The target was the putative septation protein SpoVG from an Acidobacteriota bacterium. The binding site lay mostly on its strands and loops, and mixed nonpolar side chains with several lysines.

Target sequence: MEITDVKVIPVEDEKLKAFVSIVFDQCFVVTDIKVIHGPKGLFVSMPSKKRKDGTFKDIAHPLNNQMRQYLEEKVLTVYRQQVAGQAPTPAAPPGGAAPSGSPQGSGGGAGPSSGPEQAPSS

Starting binder, a helical miniprotein of 94 residues: SLRRRRIRDLVDEMYGLLGEGPGLRNLANYALDIDKYLDEGDMRELRRTLRNMRRKVERKLRRGLDPRIAERLLRVVRRARRDAMEEYEEERRQ

Predicted complex (target, then binder):
């Protein structure tokens, strides 16, 4: 199971940096993923449903650490590339899954967290 | 106010702790709501959100969350809730 697309909608906020949608194997989408900026760096929060009493119930999440690391690396790679070239968008709920551009690692299920074999061309 | 600034600092500490372990990242929505209610001055909802977060961490502790991380997070959440309670009570006296 591989992430085949990542859509990042950046937000201008100190803590909530983006809303994200991911597509697995071109056929399954998970939306309302968030990029959070903590004091020690960025991390990814999986979607939860807010209940009427203000508690949150998880909707989707990785079942093992390998999948968690793979997902986080894919999301953060796309986020960093996009913010290097784009202005933030107001906090809109995720609605479309249109890809914003595929950085390295789209369709590469083996090593999103390890800087793989891209050759420095400088 | 100074008390609201202290609560904001405690929330920043929460974000740091939430990033330290995989079992804590899904609590980020509580921290985002705390920021929202703090910005709105809604001390009642802020207190309720902090209580909900505390209960969720306690449940995670029973399900295997590292006790050291849990204790650190609970201490921060309890301090924030105490400050929020004091801010609410002071508003009522005015």
């Amino acid at each position: 199971m591989e992430i085949t697309d990542v859509k990042v909608i950046p937000v201008e906020d100190e803590k909530l940096k983006a809303f994200v949608s991911i597509v697995f194997d071109q056929c399954f989408v998970v939306t309302d993923i968030k990029v959070i900026h903590g004091p020690k760096g960025l991390f990814v929060s999986m979607p939860s449903k807010k209940r009427k009493d203000g508690t949150f119930k998880d909707i989707a999440h990785p079942l093992n650490n390998q999948m968690r690391q793979y997902l986080e690396e894919k999301v953060l790679t796309v986020y960093r590339q996009q913010v290097a070239g784009q202005a933030p968008t107001p906090a809109a709920p995720p609605g479309g899954a249109a890809p914003s551009g595929s950085p390295q690692g789209s369709g590469g299920g083996a090593g999103p967290s390890s800087g793989p074999e891209q050759a420095p061309s400088s | 106010s100074l008390r609201r600034r202290r609560i904001r600092d405690l929330v920043d500490e929460m974000y740091g702790l939430l990033g330290e372990g995989p079992g804590l990242r899904n609590l980020a929505n509580y921290a985002l709501d705390i920021d929202k209610y703090l910005d709105e001055g809604d001390m009642r909802e802020l207190r309720r959100t902090l209580r909900n977060m505390r209960r969720k961490v306690e449940r995670k502790l029973r399900r295997g969350l590292d006790p050291r991380i849990a204790e650190r997070l609970l201490r921060v959440v309890r301090r924030a809730r105490r400050d929020a309670m004091e801010e609410y009570e002071e508003e009522r006296r005015q």

All structures and binding effects described here were computed, not measured. Each trial altered the best design so far, called the reference, which was initially the starting binder. Residues belong to the binder unless marked as the target's.

## Trial 1: positions 15 and 25

Next to the reference, the variant with methionine in place of Tyr15 and phenylalanine in place of Arg25 was predicted to bind worse. Met15, in helix 1, stayed against target Lys15 but traded target Ile36 for Phe43. Phe25, in helix 2, packed against target Met46, Pro62 and Arg68, giving up arginine's contact with target Phe43 and salt bridge to target Glu72. Asp35 gained a salt bridge to target Lys15, but the new contacts apparently did not offset the losses.

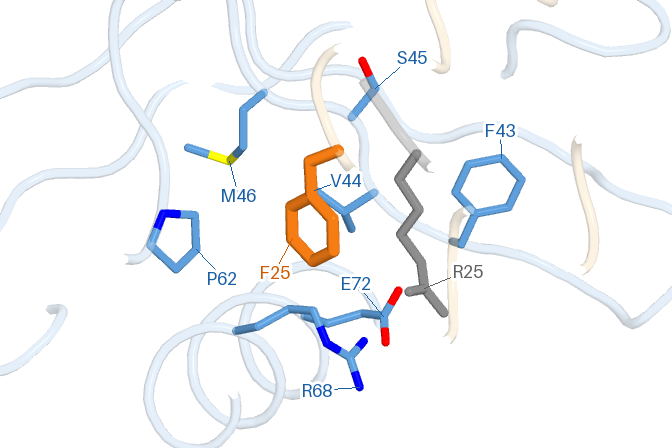
Phenylalanine in place of Arg25 near target Phe43, Met46, Pro62, Arg68 and Glu72, with the old side chain gray, the new one orange and target residues blue. Each close-up shows one of several predicted models, with close polar atoms joined by dashes; some don't hold up in repeat predictions, and the text doesn't count them.

## Trial 2: position 35

The variant with glutamine in place of Asp35 was a weaker predicted binder than the reference. Asp35, in helix 2, only grazed target Lys15, and glutamine made no lasting contact. The negative charge may have attracted that lysine even without close packing.

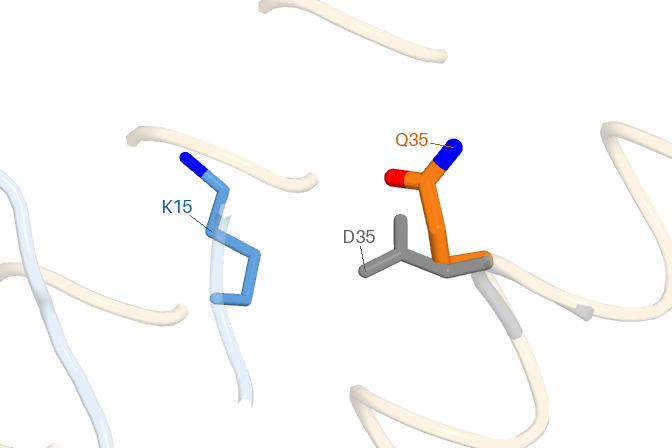
Glutamine in place of Asp35, with target Lys15.

## Trial 3: positions 15 and 22

With glutamate in place of Tyr15 and aspartate in place of Pro22, predicted binding was far worse. No reliable binding arrangement emerged. Tyr15 had rested on target Lys15 and Ile36, and Pro22, in a loop, on target Arg68. Replacing either ring with a carboxylate could have cost nonpolar packing.

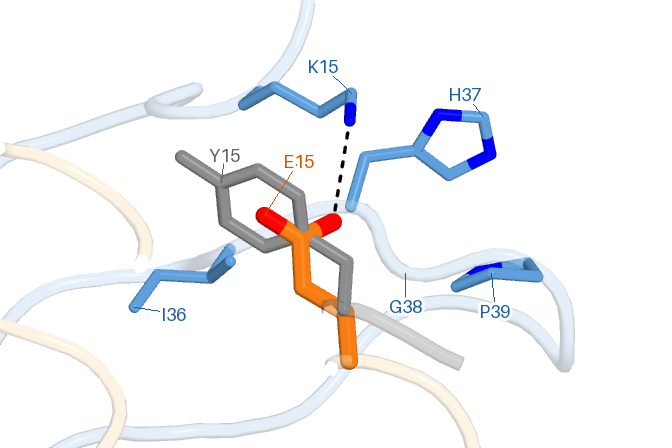
Glutamate in place of Tyr15, near target Lys15, Ile36 and Pro39.

## Trial 4: positions 32 and 33

With valine in place of Leu32 and glutamate in place of Asp33, the modelled binder held the target much less firmly. Its placement became uncertain. In helix 2, Leu32 had lightly touched target Lys15, Leu16, Lys34 and Ile36, while Asp33 formed a salt bridge with target Lys50 and packed against target Phe56. Both changes preserved chemical character, suggesting that shape mattered at one position or both.

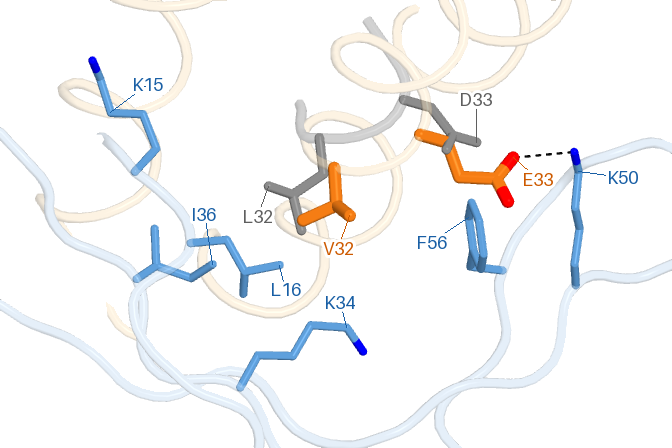
Valine in place of Leu32 and glutamate in place of Asp33, near target Lys34, Ile36, Lys50 and Phe56.

## Trial 5: positions 28 and 37

Carrying glutamate in place of both Ala28 and Tyr37, in helix 2, the binder was predicted to fall far short of the reference. Glu28 kept alanine's packing against target Ile36 and Phe43 and added a hydrogen bond to target Ser45, but brought charge onto a nonpolar patch. Glu37 lost tyrosine's hydrogen bond to target Lys50. Arg25 also lost its contacts with target Phe43 and Glu72, and Asp33 left target Phe56, suggesting a wider disturbance.

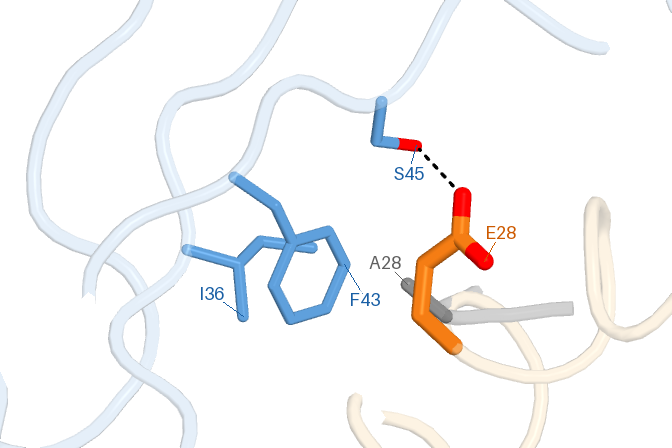
Glutamate in place of Ala28, with target Ile36, Phe43 and Ser45.

## Trial 6: positions 20 and 32

For alanine in place of Glu20 and threonine in place of Leu32, the computed effect on binding was strongly negative. The complex could not be modelled with confidence. Alanine removed the helix 1 carboxylate that had paired with target Lys40, and threonine put a smaller, polar group near target Leu16 and Ile36. Either could have been responsible.

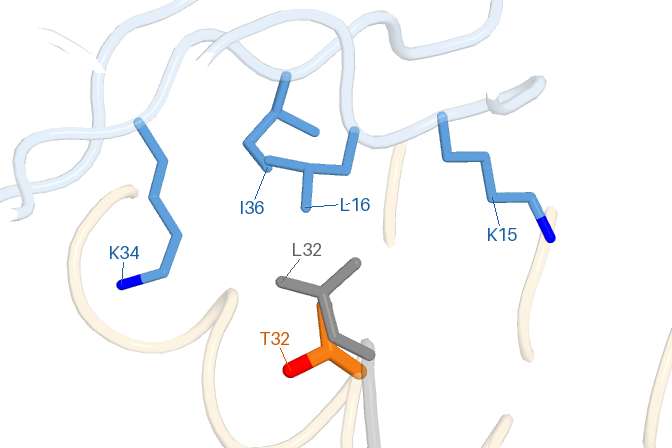
Threonine in place of Leu32, near target Lys15, Leu16, Lys34 and Ile36.

## Trial 7: positions 25 and 26

The variant with serine in place of Arg25 and aspartate in place of Asn26 was predicted to bind about as well as the reference. Ser25 lost the salt bridge to target Glu72 but escaped the like charge of target Arg68. It kept target Phe43 and hydrogen-bonded to target Ser45 and the backbone of target Val44, while Leu18 settled against Phe43. Next door, Asp26 turned a hydrogen bond with target Asp58 into a pairing of like charges. Gains and losses may have cancelled.

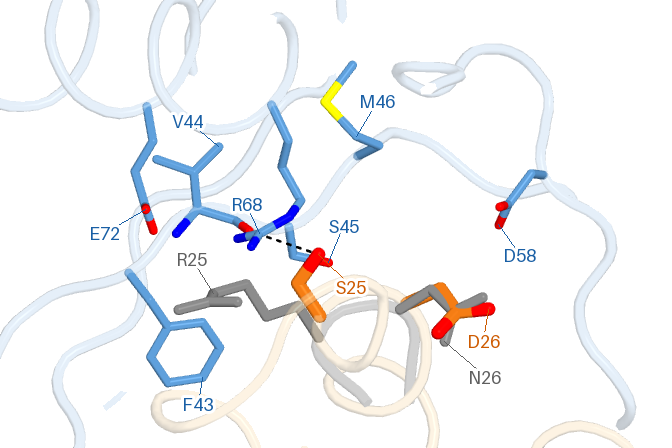
Serine in place of Arg25 and aspartate in place of Asn26, near target Phe43, Val44, Ser45 and Asp58.

## Trial 8: positions 15 and 32

The variant with histidine in place of Tyr15 and phenylalanine in place of Leu32 was a much weaker predicted binder. It found no dependable position on the target. Both original residues had bordered target Lys15 and Ile36, where histidine may have offered too little nonpolar surface or phenylalanine too much bulk.

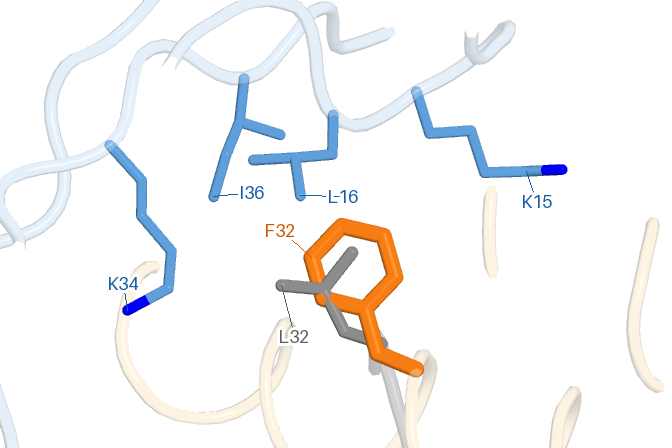
Phenylalanine in place of Leu32, near target Lys15, Leu16, Lys34 and Ile36.

## Trial 9: positions 32 and 33

With methionine in place of Leu32 and serine in place of Asp33, computed binding was far worse. The binder's orientation was unresolved. Methionine retained leucine's nonpolar character but not its branched shape, and serine lacked the charge that had paired with target Lys50.

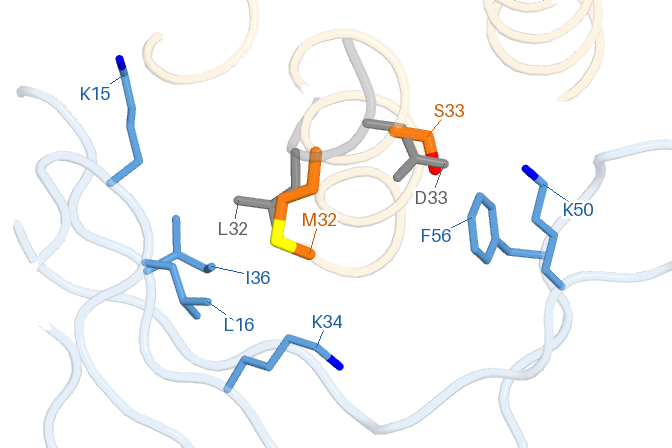
Methionine in place of Leu32 and serine in place of Asp33, near target Lys34, Ile36, Lys50 and Phe56.

## Trial 10: positions 18 and 30

With serine in place of Leu18 and tryptophan in place of Tyr30, the binder was predicted to grip the target much less firmly. No convincing complex formed. Leu18, in helix 1, had just reached target Phe43. Tyr30, in helix 2, had packed against target Thr55 and Phe56 and hydrogen-bonded to the latter's backbone. Serine's polarity or tryptophan's larger ring may have fitted poorly.

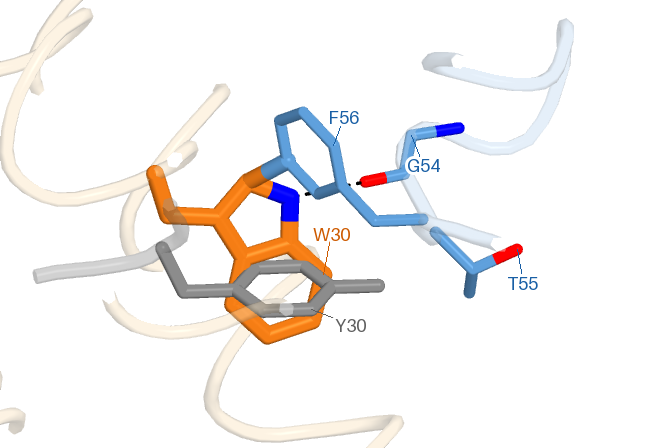
Tryptophan in place of Tyr30, near target Gly54, Thr55 and Phe56.

## Trial 11: positions 16 and 32

Given aspartate in place of Gly16 and arginine in place of Leu32, the modelled binder greatly underperformed the reference. Again, its docking was unreliable. Aspartate added bulk where helix 1 passed close to target Pro39, and arginine may have been repelled by target Lys15 and Lys34. Leu32 had never been changed alone, so its importance remained an inference.

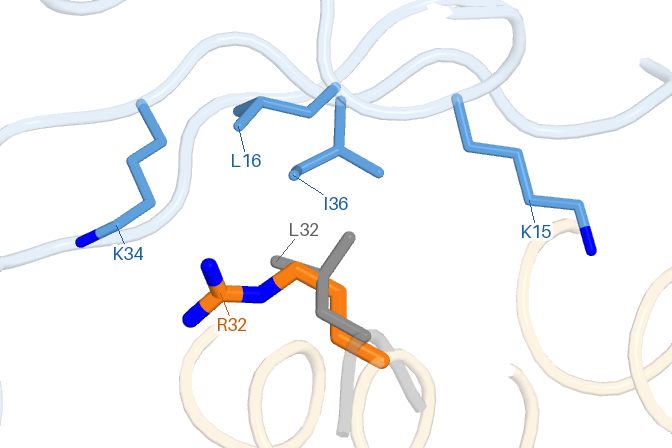
Arginine in place of Leu32, near target Lys15, Leu16, Lys34 and Ile36.

## Trial 12: positions 25 and 52

For glutamine in place of Arg25 and lysine in place of Asn52, the computed effect on binding was roughly neutral. Gln25 packed against target Phe43 and Val44, shedding both of arginine's charge interactions. Lys52, in helix 3, reproduced asparagine's contacts with target Thr55 and the backbone of target Asp53. Asn26 gained hydrogen bonds to target Ser45 and the backbone of target Met46, perhaps balancing the loss of the bond from Tyr37 to target Lys50.

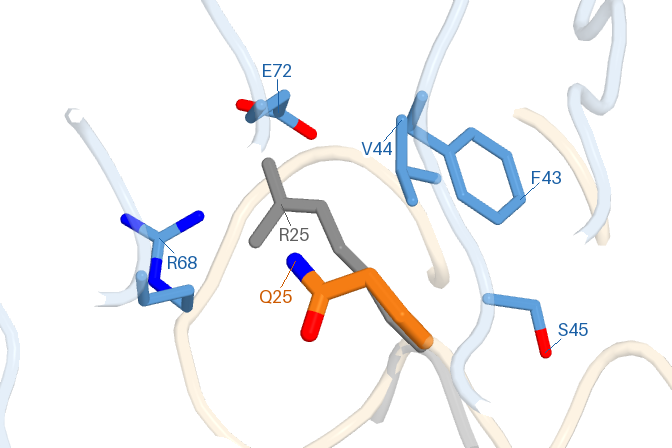
Glutamine in place of Arg25, near target Phe43, Val44, Arg68 and Glu72.

## Trial 13: position 25

Next to the reference, the variant with threonine in place of Arg25 was predicted to bind better. Threonine kept the packing against target Phe43, hydrogen-bonded to the backbone of target Val44 and removed a positive charge near target Arg68. This apparently outweighed losing the salt bridge to target Glu72. Serine had made similar contacts without a net gain, but alongside a second change. The Thr25 variant became the reference.

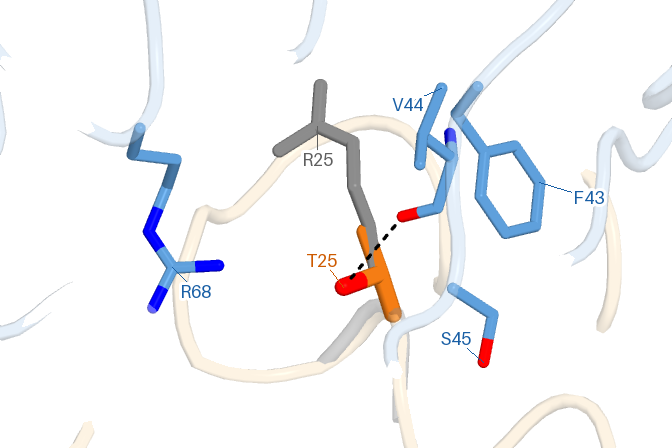
Threonine in place of Arg25, with the old binder overlaid on the new pose, near target Phe43, Val44, Ser45 and Arg68.

## Trial 14: positions 16 and 35

The variant with threonine in place of Gly16 and asparagine in place of Asp35 was a far weaker predicted binder than the reference. Thr16 packed against target Pro39, which glycine had only brushed, and Asn35 remained marginally in touch with target Lys15. These contacts did not explain so large a drop, although crowding at position 16 or lost charge at 35 was plausible.

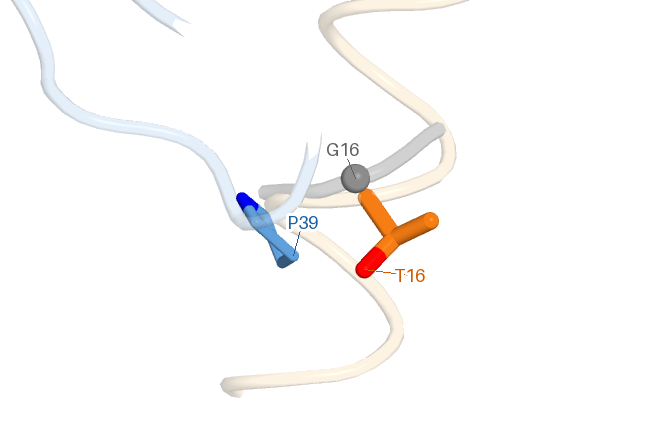
Threonine in place of Gly16, with target Pro39.

## Trial 15: position 30

With isoleucine in place of Tyr30, predicted binding was far worse. This single change left the binder without a well-defined position on the target. Isoleucine has neither the ring nor the hydroxyl of tyrosine, which had packed against target Thr55 and Phe56 and bonded to the Phe56 backbone. Nonpolar character alone seemed insufficient.

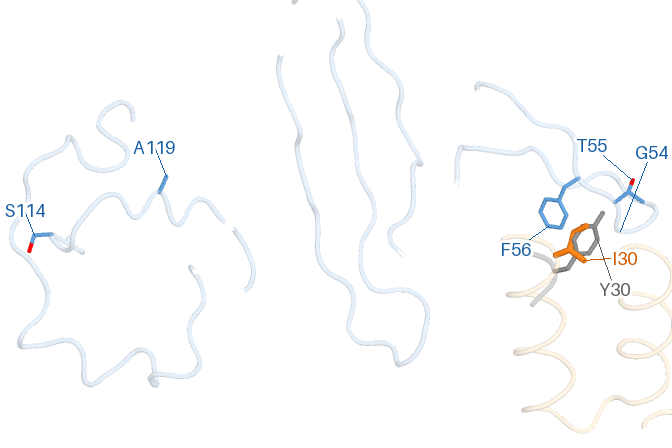
Isoleucine in place of Tyr30, near target Gly54, Thr55 and Phe56.

## Trial 16: position 33

With asparagine in place of Asp33, the modelled binder held the target much less firmly. Asparagine still packed against target Phe56 but lost the salt bridge to target Lys50, and Lys36 no longer lay near that lysine. The two side chains are similar in size, which pointed to the charge. The earlier glutamate variant had kept the charge, but it was longer and came with a change at Leu32.

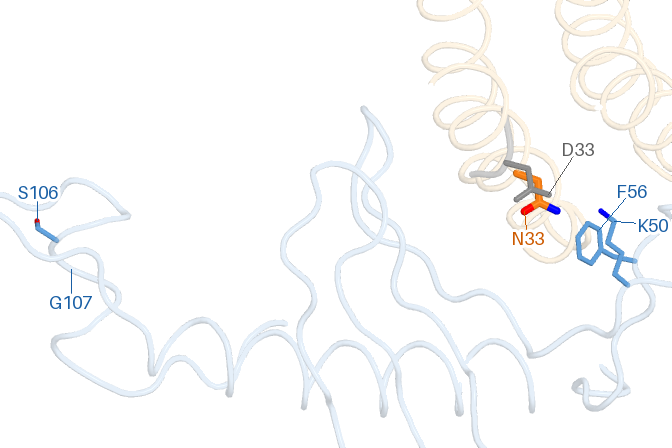
Asparagine in place of Asp33, near target Lys50 and Phe56.

## Trial 17: positions 12 and 85

With glutamate in place of both Asp12 and Met85, the binder was predicted to outbind the reference. Glu12, in helix 1, kept the salt bridge to target Lys15 and, with its longer side chain, also packed against target Pro39. Position 85, in helix 4, had no stable target contact before or after. The added packing offered an explanation, but the two effects were not separated. Both changes were carried forward.

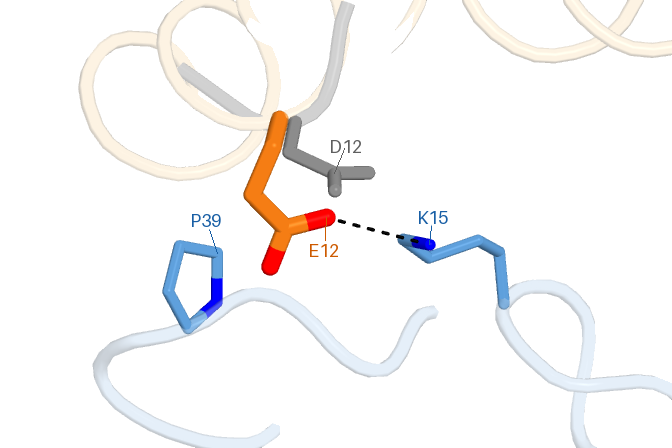
Glutamate in place of Asp12, with target Lys15 and Pro39.

## Trial 18: position 12

For lysine in place of Glu12, the computed effect on binding was negative. The salt bridge to target Lys15 disappeared, and the new side chain only skimmed that residue and target Pro39. Length without a negative charge appeared inadequate.

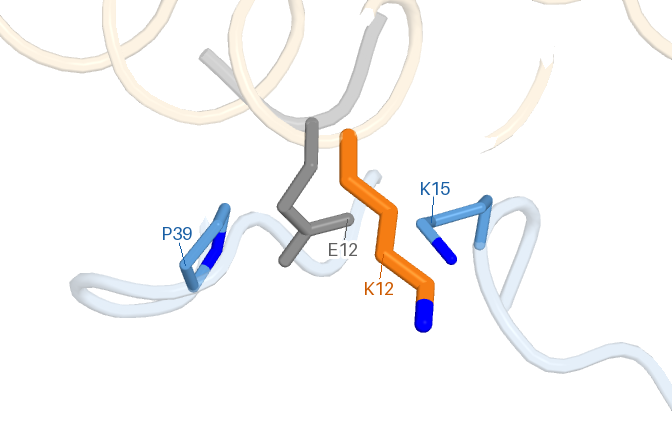
Lysine in place of Glu12, with target Lys15 and Pro39.

## Trial 19: positions 18 and 90

The variant with valine in place of Leu18 and alanine in place of Glu90 was predicted to bind better than the reference. Val18 packed against target Phe43, as leucine had in the reference, while Ala28 lost contact with target Ile36. Position 90, in helix 4, made no lasting contact in either form. The contacts did not account for the gain. Both changes were kept.

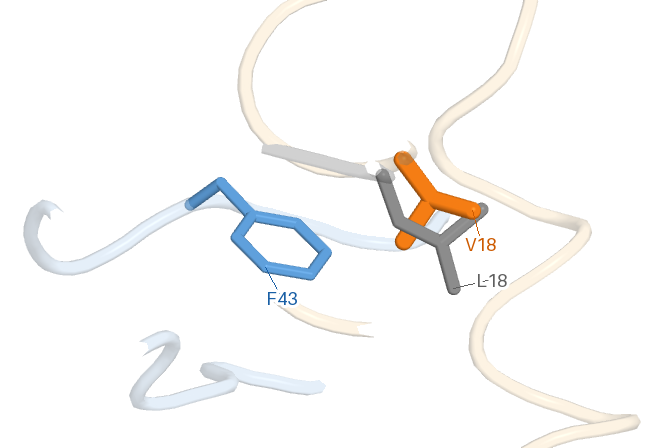
Valine in place of Leu18, with the old binder overlaid on the new pose, beside target Phe43.

## The final design and the target's preferences

The best design carried Glu12, Val18, Thr25, Glu85 and Ala90. It was predicted to bind far better than the starting binder, through a confidently modelled interface.

Final sequence: SLRRRRIRDLVEEMYGLVGEGPGLTNLANYALDIDKYLDEGDMRELRRTLRNMRRKVERKLRRGLDPRIAERLLRVVRRARRDAEEEYEAERRQ

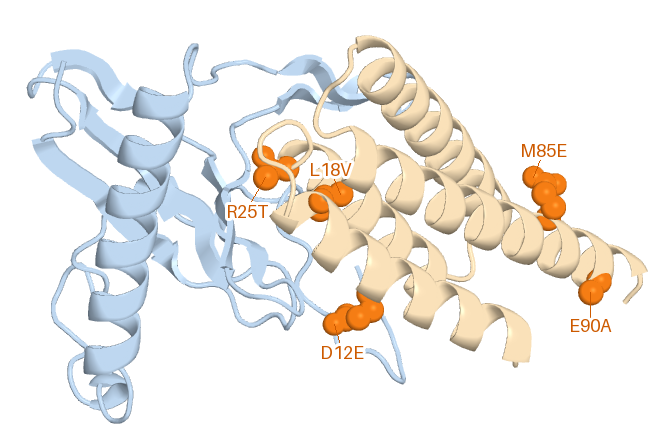
The final complex, with the target pale blue, the binder pale orange and side chains that differ from the start as orange spheres.

The predictions favored acidic side chains facing the target's lysines: Asp33 at target Lys50, Glu12 at target Lys15 and, more peripherally, Asp35 near that same residue. Glu20 paired with target Lys40, although it was never changed alone. They also favored tyrosine at position 30 against target Thr55 and Phe56, and small, uncharged threonine at position 25 against target Phe43.

Val18 and Ala28 supplied further nonpolar packing on target Phe43, and Tyr15 covered target Lys15 and Ile36. Hydrogen bonds came from Asn26 to target Ser45, Ser48 and Asp58, Asn29 to target Lys34, Tyr37 to target Lys50, and Arg48 and Asn52 to the backbone of target Asp53.

The predictions argued most directly against removing the negative charge at positions 12, 33 or 35, or replacing Tyr30 with an aliphatic residue. On the weaker evidence of paired changes, they also discouraged replacing Tyr15 or Leu32, enlarging Gly16, and putting a charge at position 28.